The target is a DUF3568 domain-containing protein from Emticicia, possibly a single domain of it: MKKLCNLFLISALGLVFFSSCENKGDISISHSETHDLYKFTARYPERFTKEVQQYLDEELENESDFSFENARLDADMVLDNKMAFYIRMYPGSLKIEMDKTKNSYENYARMKKMGEGLGKILKDENQ

The starting binder is an antibody Fv: VH: QVQLQESGPGLVKPSQTLSLTCSFSGFSLSNLFTGVGWIRQPSGKGLEWLAHIDSRGDTNYNPSLKSRLTISKDTSKNQVSLKITSVTAADTAVYFCARESAVFGPIRSWGQGTLVTVSS VL: DIQMTQSTSSLSASVGDRVTITCRASQSVSFALNWYQQKPGKAVKLLIYWASTLQDGVPSRFSGSGSGTDYTLTISSLQQEDFATYFCQQSYDNPYTFGQGTKLEIK

Folding the sequences together gives this model.
């Protein structure tokens, strides 16, 4: 859900003008990759938080006792399949950083594909 | 628990339109990351993916059949429909509906399938 | 379209044997490779996804491996109930495509 606001400036004649701005609840998706690091960052309306958490649970799932449902995270994680990553998660916000030198190519490819899928779905909903 | 069930005409004459309905429970098509797809299997042959629709109404079709396929949804009824126009004997198959991830995932749950025969 | 090839259409084996079924993609599918089991009169069942991840409820005698264009499904000790047709499927790019299947016959 997009938010709009209006704000005005005060002129030399004492008139108050408001300008519209769009903030909070906008979707922002960023992918960044260097030789050694994969990074995915997303901000989205808080109403999508549960669905993002359920998606992560479904895609990463039966190799971990952990559930992302209702989670608030700022932690390094290592799953039973040895996938290792940093995650920061709270309502409307997700960040994942993966050190590619500490992960198999299979686990990196899986995380990258998941990040691409998340970005596509969230970006398309904004439009 | 996720369940999907196909319903269709059983028998369709050549050149007519085949209409299929998938009724499902245990999940909602209002979830951003969920979709429903159709797969078919002609007798004694392999599986052929046909179409997919997601919660936003975004559709994907098998390019070889795209001109003849229409997939649609009714989220409030938990139903997805597939139409195939101008059918021929080559469209005789078992038709499955299935729960798919909206992106890049496996086909996690399948219906039992419904046989459609195209015969004059 | 990405073509999926299962070079063996039919395979016979005895209970207790180790069985391997292969699947080749016409281009790399980057581990987006899934395996399904189809038995007569039964719903198709997901066995393995992301090349090697075992679906909940699937016996541990099933395993998957591979990378790039070449993937395998292995049954480490074949059981009577494993008589079925096995399909690989890529979910890397649309349209999703299946191998033609490998029918596993017991005996």
């Amino acid at each position: 859900m997009k938010k709009l606001c209006n704000l005005f400036l005060i002129s030399a004649l004492g008139l108050v003008f408001f300008s519209s701005c769009e903030n909070k609840g906008d979707i922002s998706i960023s992918h960044s990759e260097t030789h050694d690091l994969y990074k995915f960052t997303a901000r989205y309306p808080e109403r999508f938080t549960k669905e993002v958490q359920q998606y992560l649970d479904e895609e990463l799932e039966n190799e971990s006792d952990f559930s992302f449902e209702n989670a608030r995270l700022d932690a390094d994680m290592v799953l039973d399949n040895k996938m290792a990553f940093y995650i920061r998660m709270y309502p409307g916000s997700l960040k994942i950083e993966m050190d590619k030198t500490k992960n198999s190519y299979e686990n990196y490819a899986r995380m990258k594909k998941m990040g691409e899928g998340l970005g596509k779905i969230l970006k398309d909903e904004n439009q | 628990q996720v369940q999907l069930q196909e319903s269709g005409p059983g028998l369709v004459k050549p050149s007519q339109t085949l209409s299929l309905t998938c009724s499902f429970s245990g999940f909602s098509l209002s979830n951003l990351f969920t979709g429903v797809g159709w797969i078919r299997q002609p007798s004694g042959k392999g599986l052929e993916w046909l179409a997919h629709i997601d919660s936003r109404g975004d559709t994907n079709y098998n390019p070889s059949l795209k001109s003849r396929l229409t997939i649609s949804k009714d989220t409030s009824k938990n139903q997805v429909s597939l139409k195939i126009t101008s059918v021929t004997a080559a469209d005789t198959a078992v038709y499955f509906c299935a729960r798919e991830s909206a992106v890049f995932g496996p086909i996690r749950s399948w219906g039992q399938g419904t046989l459609v025969t195209v015969s004059s | 379209d990405i073509q999926m090839t299962q070079s063996t259409s039919s395979l016979s084996a005895s209970v207790g044997d180790r069985v391997t079924i292969t699947c080749r993609a016409s281009q790399s599918v980057s581990f987006a490779l899934n395996w399904y089991q189809q038995k007569p009169g039964k719903a198709v069942k997901l066995l393995i996804y992301w090349a090697s991840t075992l679906q909940d409820g699937v016996p541990s005698r099933f395993s998957g491996s591979g990378s790039g264009t070449d993937y395998t499904l292995t049954i480490s000790s074949l059981q009577q109930e494993d008589f079925a047709t096995y399909f690989c499927q890529q979910s890397y790019d649309n349209p999703y495509t299946f191998g033609q299947g490998t029918k596993l016959e017991i005996k």

HC and LC mark the binder's heavy and light chains, each numbered sequentially rather than by an antibody scheme. All structures and outcomes here come from computation, not from binding measurements.

The site is largely helical and mixes hydrophobic and charged surfaces. In the starting design, CDR-H1 lies against a patch that includes target Phe48, Val52, Tyr55, Leu118 and Ile121, while CDR-H3 reaches the acidic target residues Glu58 and Glu59. The light chain covers the target from Tyr105 to Lys113 and also meets target Asn62.

## Mutant 1: LC Q55K

With LC Q55K in CDR-L2, predicted binding is stronger than for the starting design. The glutamine only grazes target Asn62, whereas the lysine forms a salt bridge with target Glu61. HC Arg108 and LC Tyr49 also gain contacts with that glutamate, so the benefit plausibly comes from fuller engagement of this acidic edge. This mutant becomes the running best.

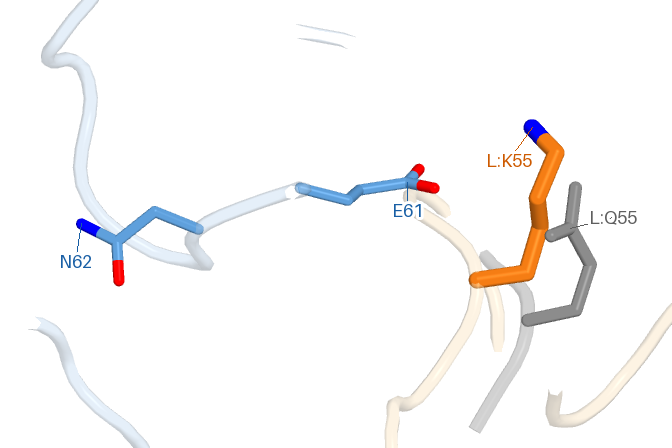
LC Q55K beside target Glu61 and Asn62, with the old side chain in gray, the new one in orange and target residues in blue. Here and below, any dashes link polar atoms that lie close in one sampled model; the discussion ignores those that don't recur across predictions.

## Mutant 2: HC F104K and LC A51R

Combining HC F104K with LC A51R is computed to be highly unfavorable. In the running best, HC Phe104 of CDR-H3 rests against target Glu59 and Lys113, and LC Ala51 brushes target Glu106. The mutant cannot be placed reliably. Trading an aromatic ring for a positive charge beside target Lys113 may be costly, but neither substitution is tested alone.

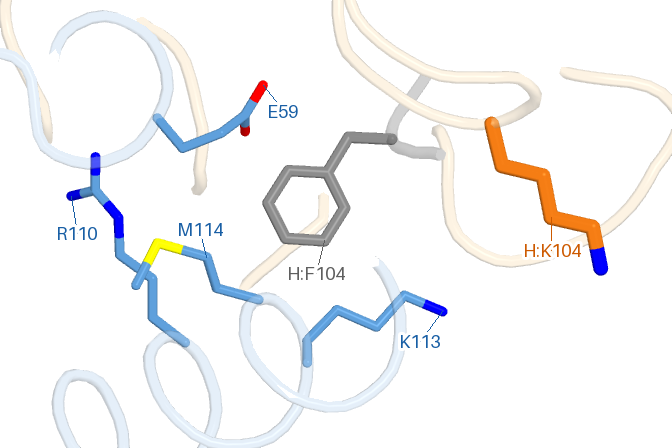
HC F104K, overlaid on the earlier pose, with target Glu59, Arg110, Lys113 and Met114.

## Mutant 3: HC F33V

HC F33V weakens predicted binding. This CDR-H1 phenylalanine nestles among target Glu51, Val52, Tyr55, Leu118, Ile121 and Leu122, of which valine reaches only Tyr55 and Ile121. The smaller side chain probably leaves the patch underfilled, and a new hydrogen bond from the HC Leu32 backbone to target Glu51 does not compensate.

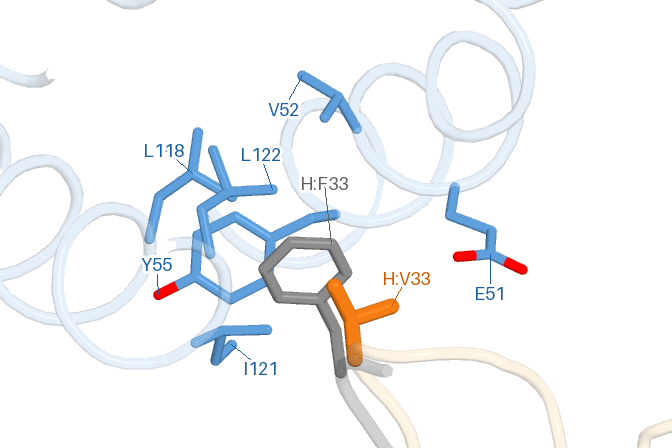
HC F33V among target Glu51, Val52, Tyr55, Leu118, Ile121 and Leu122.

## Mutant 4: LC W50L

Predicted binding is far weaker with LC W50L. The CDR-L2 tryptophan lies across target Ala109, Arg110 and Lys113 and hydrogen-bonds to the backbone of target Glu106. Leucine offers neither a broad ring nor a side-chain donor. That is a likely explanation, although there is no dependable model of the mutant complex to confirm it.

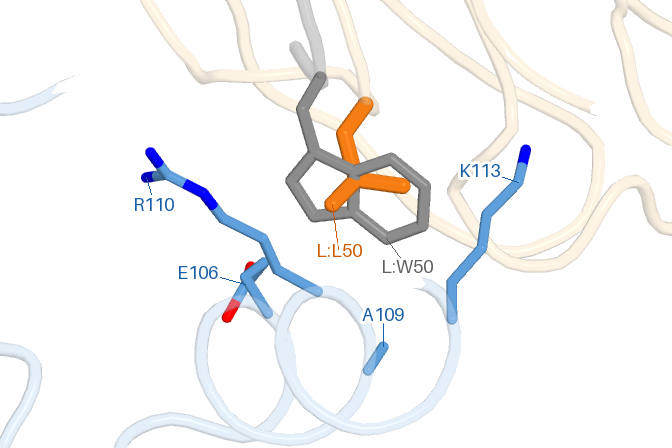
LC W50L with target Glu106, Ala109, Arg110 and Lys113.

## Mutant 5: HC F33M

The substitution HC F33M is computed to be unfavorable. Of the phenylalanine's packing partners, methionine keeps only target Tyr55. Elsewhere, CDR-L2 gains hydrogen bonds to target Asn62 and Glu63, while LC Tyr49 loses its bond to target Glu61. Taken with the valine result, this suggests that the patch needs the ring's size and shape as well as hydrophobicity.

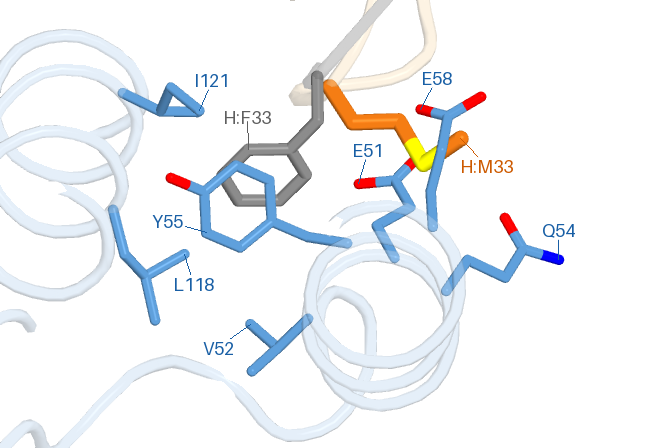
HC F33M with target Glu51, Val52, Gln54, Tyr55, Glu58, Leu118 and Ile121.

## Mutant 6: HC L32N and HC R108E

Together, HC L32N and HC R108E make predicted binding much weaker. HC Leu32 ordinarily contacts target Phe48 and Glu125, and HC Arg108 forms salt bridges with target Glu58, Glu59 and Glu61. No trustworthy pose emerges for the mutant. Glutamate would be expected to repel that acidic cluster, and asparagine to pack less well than leucine, but their shares of the loss are unknown.

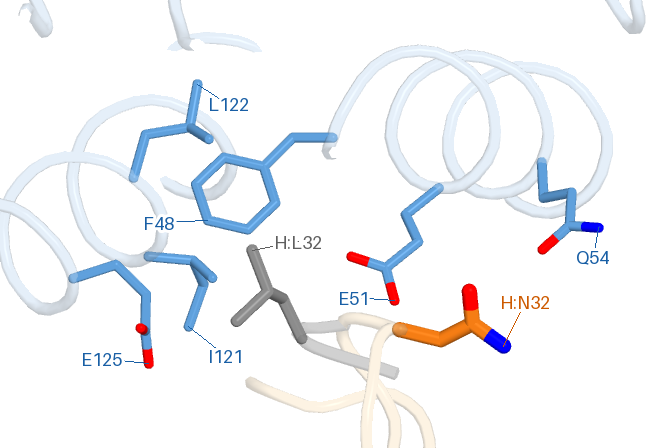
HC L32N, superimposed on the earlier pose, near target Phe48, Glu51, Ile121 and Glu125.

## Mutant 7: HC L32Y and HC E100L

Pairing HC L32Y with HC E100L is computed to be unfavorable. The tyrosine retains leucine's contacts with target Phe48 and Glu125 and adds Glu51, while LC Tyr49 stops packing against target Glu61. HC position 100 has no persistent target contact with either side chain. The contacts do not clearly explain the loss, which could stem from either substitution.

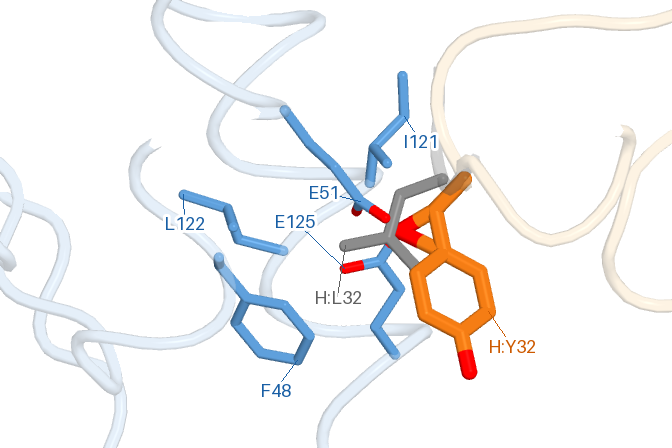
HC L32Y with target Phe48, Glu51, Ile121, Leu122 and Glu125.

## Mutant 8: LC S52F

LC S52F gives weaker predicted binding. The CDR-L2 serine hydrogen-bonds to target Glu106, whereas phenylalanine merely leans against it. A small hydroxyl-bearing side chain appears to suit this carboxylate better than a bulky nonpolar ring does.

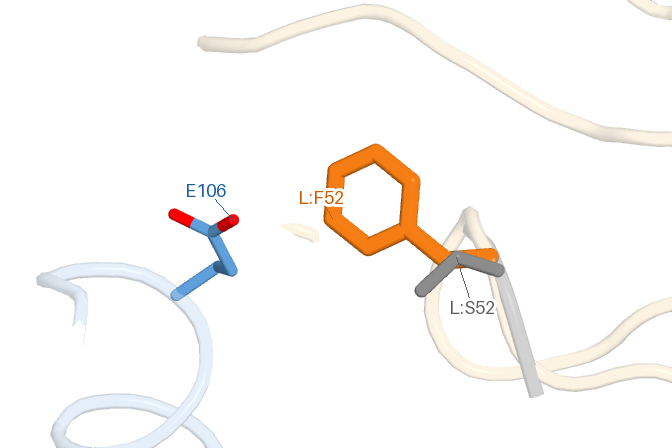
LC S52F next to target Glu106.

## Mutant 9: LC F31L

A large drop in predicted binding follows LC F31L. The CDR-L1 phenylalanine touches target Tyr105 and Glu106, and leucine keeps only the glutamate contact. Since both side chains are hydrophobic, the loss may reflect the ring's longer reach or its aromatic packing with the tyrosine.

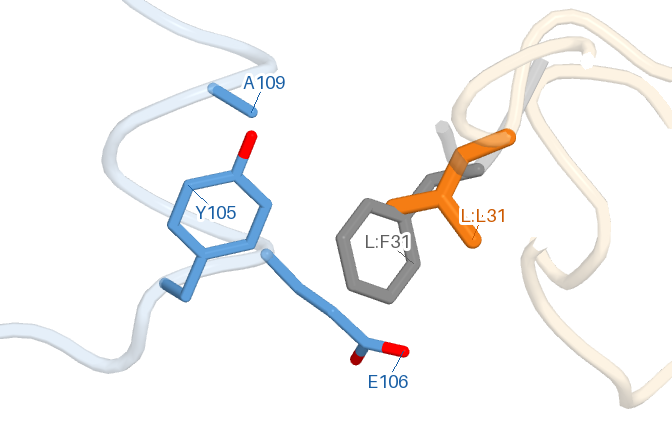
LC F31L with target Tyr105, Glu106 and Ala109.

## Mutant 10: HC L32G

HC L32G is computed to be strongly unfavorable. It removes the side chain that meets target Phe48 and Glu125, and the binder's placement becomes uncertain. Besides giving up that packing, glycine may loosen CDR-H1 immediately beside HC Phe33.

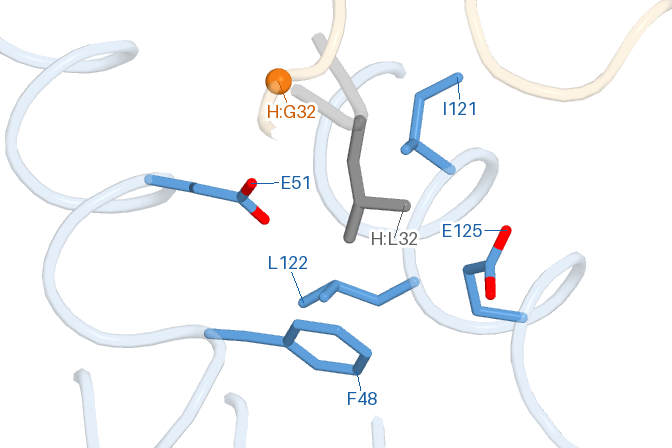
HC L32G, laid onto the earlier pose, with target Phe48, Glu51, Ile121, Leu122 and Glu125.

## Mutant 11: HC R108S

Predicted binding weakens with HC R108S. The CDR-H3 arginine pairs with target Glu58, Glu59 and Glu61 and also hydrogen-bonds to the Glu58 backbone. Serine makes no lasting contact with the target, presumably because it lacks both the length and the charge to engage this cluster.

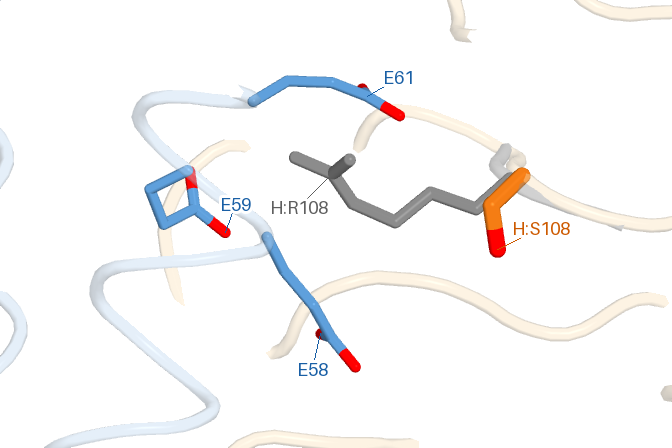
HC R108S facing target Glu58, Glu59 and Glu61.

## Mutant 12: HC V103G

The computed effect of HC V103G is unfavorable. Valine in CDR-H3 sits against target Gly117 and Ile121, while glycine scarcely reaches Ile121. HC Ala102 and HC Phe104 pick up contacts with target Ile121 and Gly117, respectively, but apparently cannot replace the valine's fit. The running best still carries LC Q55K alone.

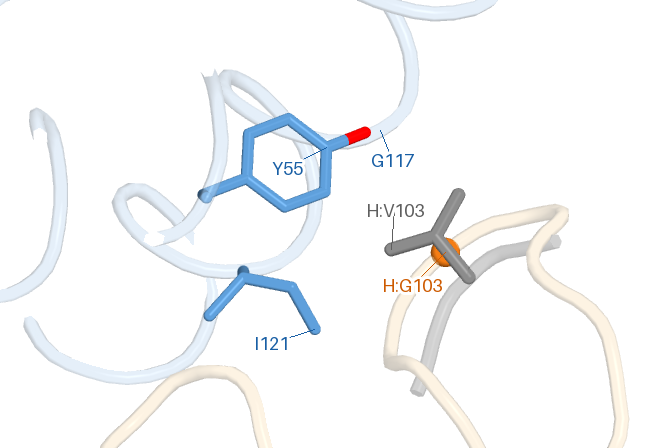
HC V103G with target Tyr55, Gly117 and Ile121.

## Mutant 13: HC G35A

HC G35A strengthens predicted binding. Neither residue at this CDR-H1 position is in steady contact with the target, so the contacts offer no explanation. Alanine might restrict the backbone or improve packing within the antibody. The substitution joins LC Q55K in the running best.

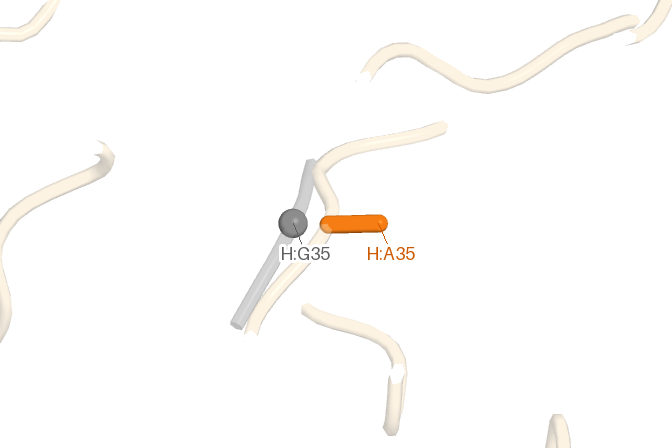
HC G35A, with no target residue near enough to be drawn.

## Mutant 14: HC R108K and LC W50Y

With HC R108K and LC W50Y, predicted binding is weaker. The lysine hydrogen-bonds to the backbone of target Glu58 but loses arginine's salt bridges. The tyrosine still covers target Ala109 and Arg110, gives up Lys113, and bonds to the backbone of Ala109 instead of Glu106. Both conservative substitutions shed contacts, which hints that geometry matters beyond charge or aromaticity, though neither can be singled out.

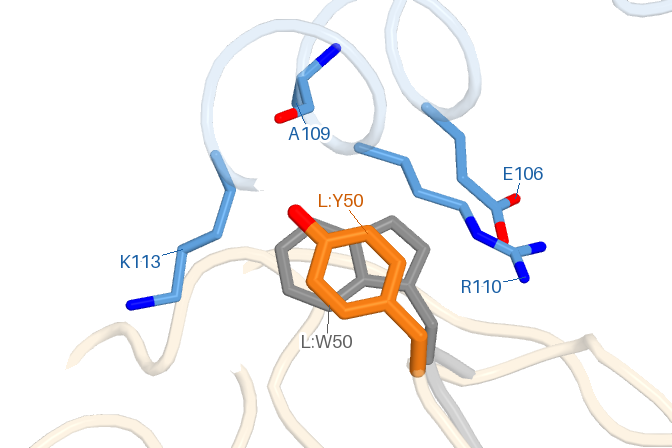
LC W50Y with target Glu106, Ala109, Arg110 and Lys113.

## Mutant 15: HC S101D and HC P106Y

The CDR-H3 pair HC S101D and HC P106Y is computed to be favorable. HC Ser101 hydrogen-bonds to target Glu59; the aspartate instead packs against and hydrogen-bonds to target Tyr55, despite lying near the like charge of Glu59. HC Tyr106, replacing a proline with no stable contact, bonds to target Glu59, as does LC Tyr49.

The exchange costs the salt bridges from HC Arg99 to target Glu58 and from HC Arg108 to target Glu61, along with the LC Tyr49 bond to Glu61. The new network seems to outweigh these losses, but credit cannot be divided between the substitutions. Both enter the running best.

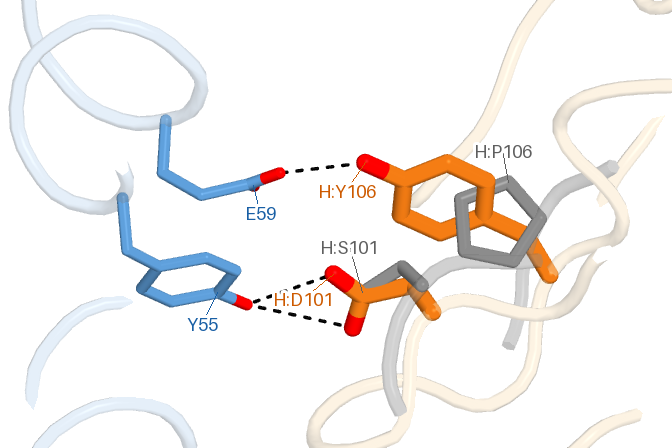
HC S101D and HC P106Y with target Tyr55 and Glu59.

## Mutant 16: HC N31S and LC P95A

HC N31S with LC P95A leaves predicted binding essentially unchanged. Serine turns a glancing contact with target Glu51 into a hydrogen bond, and HC Ser55 gains a bond to target Glu125. LC position 95, in CDR-L3, has no sustained target contact either way. The added bonds may do little more than replace bonds to water. Neither substitution is kept.

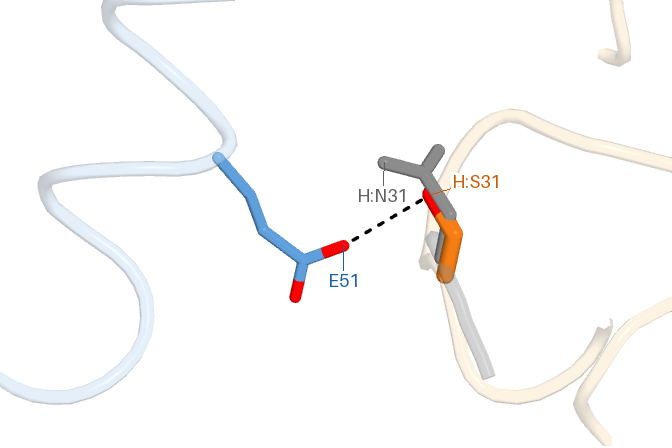
HC N31S beside target Glu51.

## Mutant 17: HC L32F

HC L32F is computed to be about neutral. Phenylalanine preserves leucine's contacts and adds packing against target Glu51 and Leu122. HC Ser55 bonds to target Glu125, HC Arg99 regains its salt bridge with target Glu58, and HC Asp58 no longer lies close to target Asp124. Why these changes bring no net gain is unclear. The running best keeps leucine.

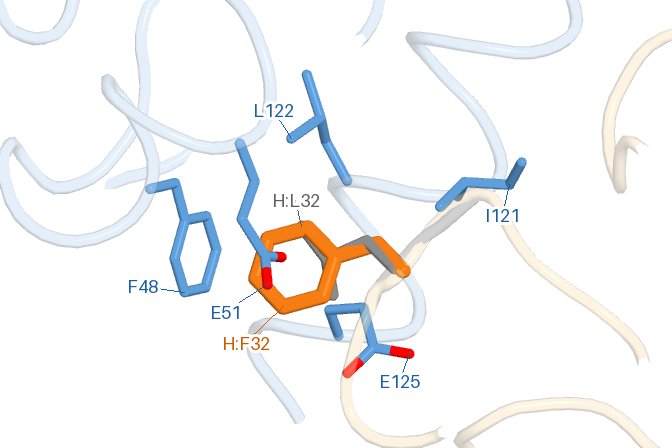
HC L32F with target Phe48, Glu51, Ile121, Leu122 and Glu125.

## The overall best design

Mutant 15 ranks highest, with far stronger predicted binding than the start and a confidently modelled interface. It carries LC Q55K, HC G35A, HC S101D and HC P106Y.

Its sequence is: VH: QVQLQESGPGLVKPSQTLSLTCSFSGFSLSNLFTAVGWIRQPSGKGLEWLAHIDSRGDTNYNPSLKSRLTISKDTSKNQVSLKITSVTAADTAVYFCAREDAVFGYIRSWGQGTLVTVSS VL: DIQMTQSTSSLSASVGDRVTITCRASQSVSFALNWYQQKPGKAVKLLIYWASTLKDGVPSRFSGSGSGTDYTLTISSLQQEDFATYFCQQSYDNPYTFGQGTKLEIK

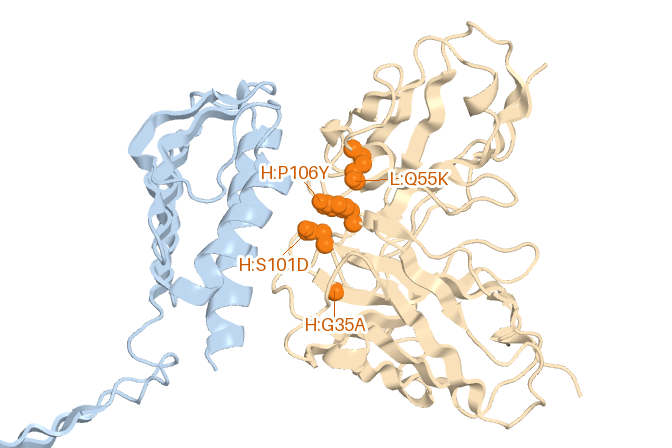
The final complex, with the target in pale blue, the binder in pale orange and side chains that differ from the start as orange spheres.

## What the predictions favor

On the hydrophobic patch, the predictions favor phenylalanine at HC 33, spanning target Val52, Tyr55, Leu118 and Ile121. Leucine or phenylalanine serves at HC 32, and valine is preferred to glycine at HC 103. Along target Tyr105 to Lys113, they favor the rings of LC Phe31 and LC Trp50, with the small polar LC Ser52 facing target Glu106. HC Phe104 also packs here, although its only replacement comes in a double mutant.

The acidic stretch around target Glu58 and Glu59 is best served by arginine at HC 108, with HC Asp101 and HC Tyr106 retained as a pair. Alanine at HC 35 and lysine at LC 55 are also favored, though the alanine's role appears indirect and the lysine's salt bridge is not among the final contacts.

The predictions argue against aliphatic replacements for HC Phe33, LC Phe31 or LC Trp50, glycine at HC 32 or HC 103, a bulky nonpolar ring at LC 52, and giving up HC Arg108. Overall, they favor well-fitted aromatic rings against the target's helices, with arginine and hydrogen-bond donors facing its glutamates.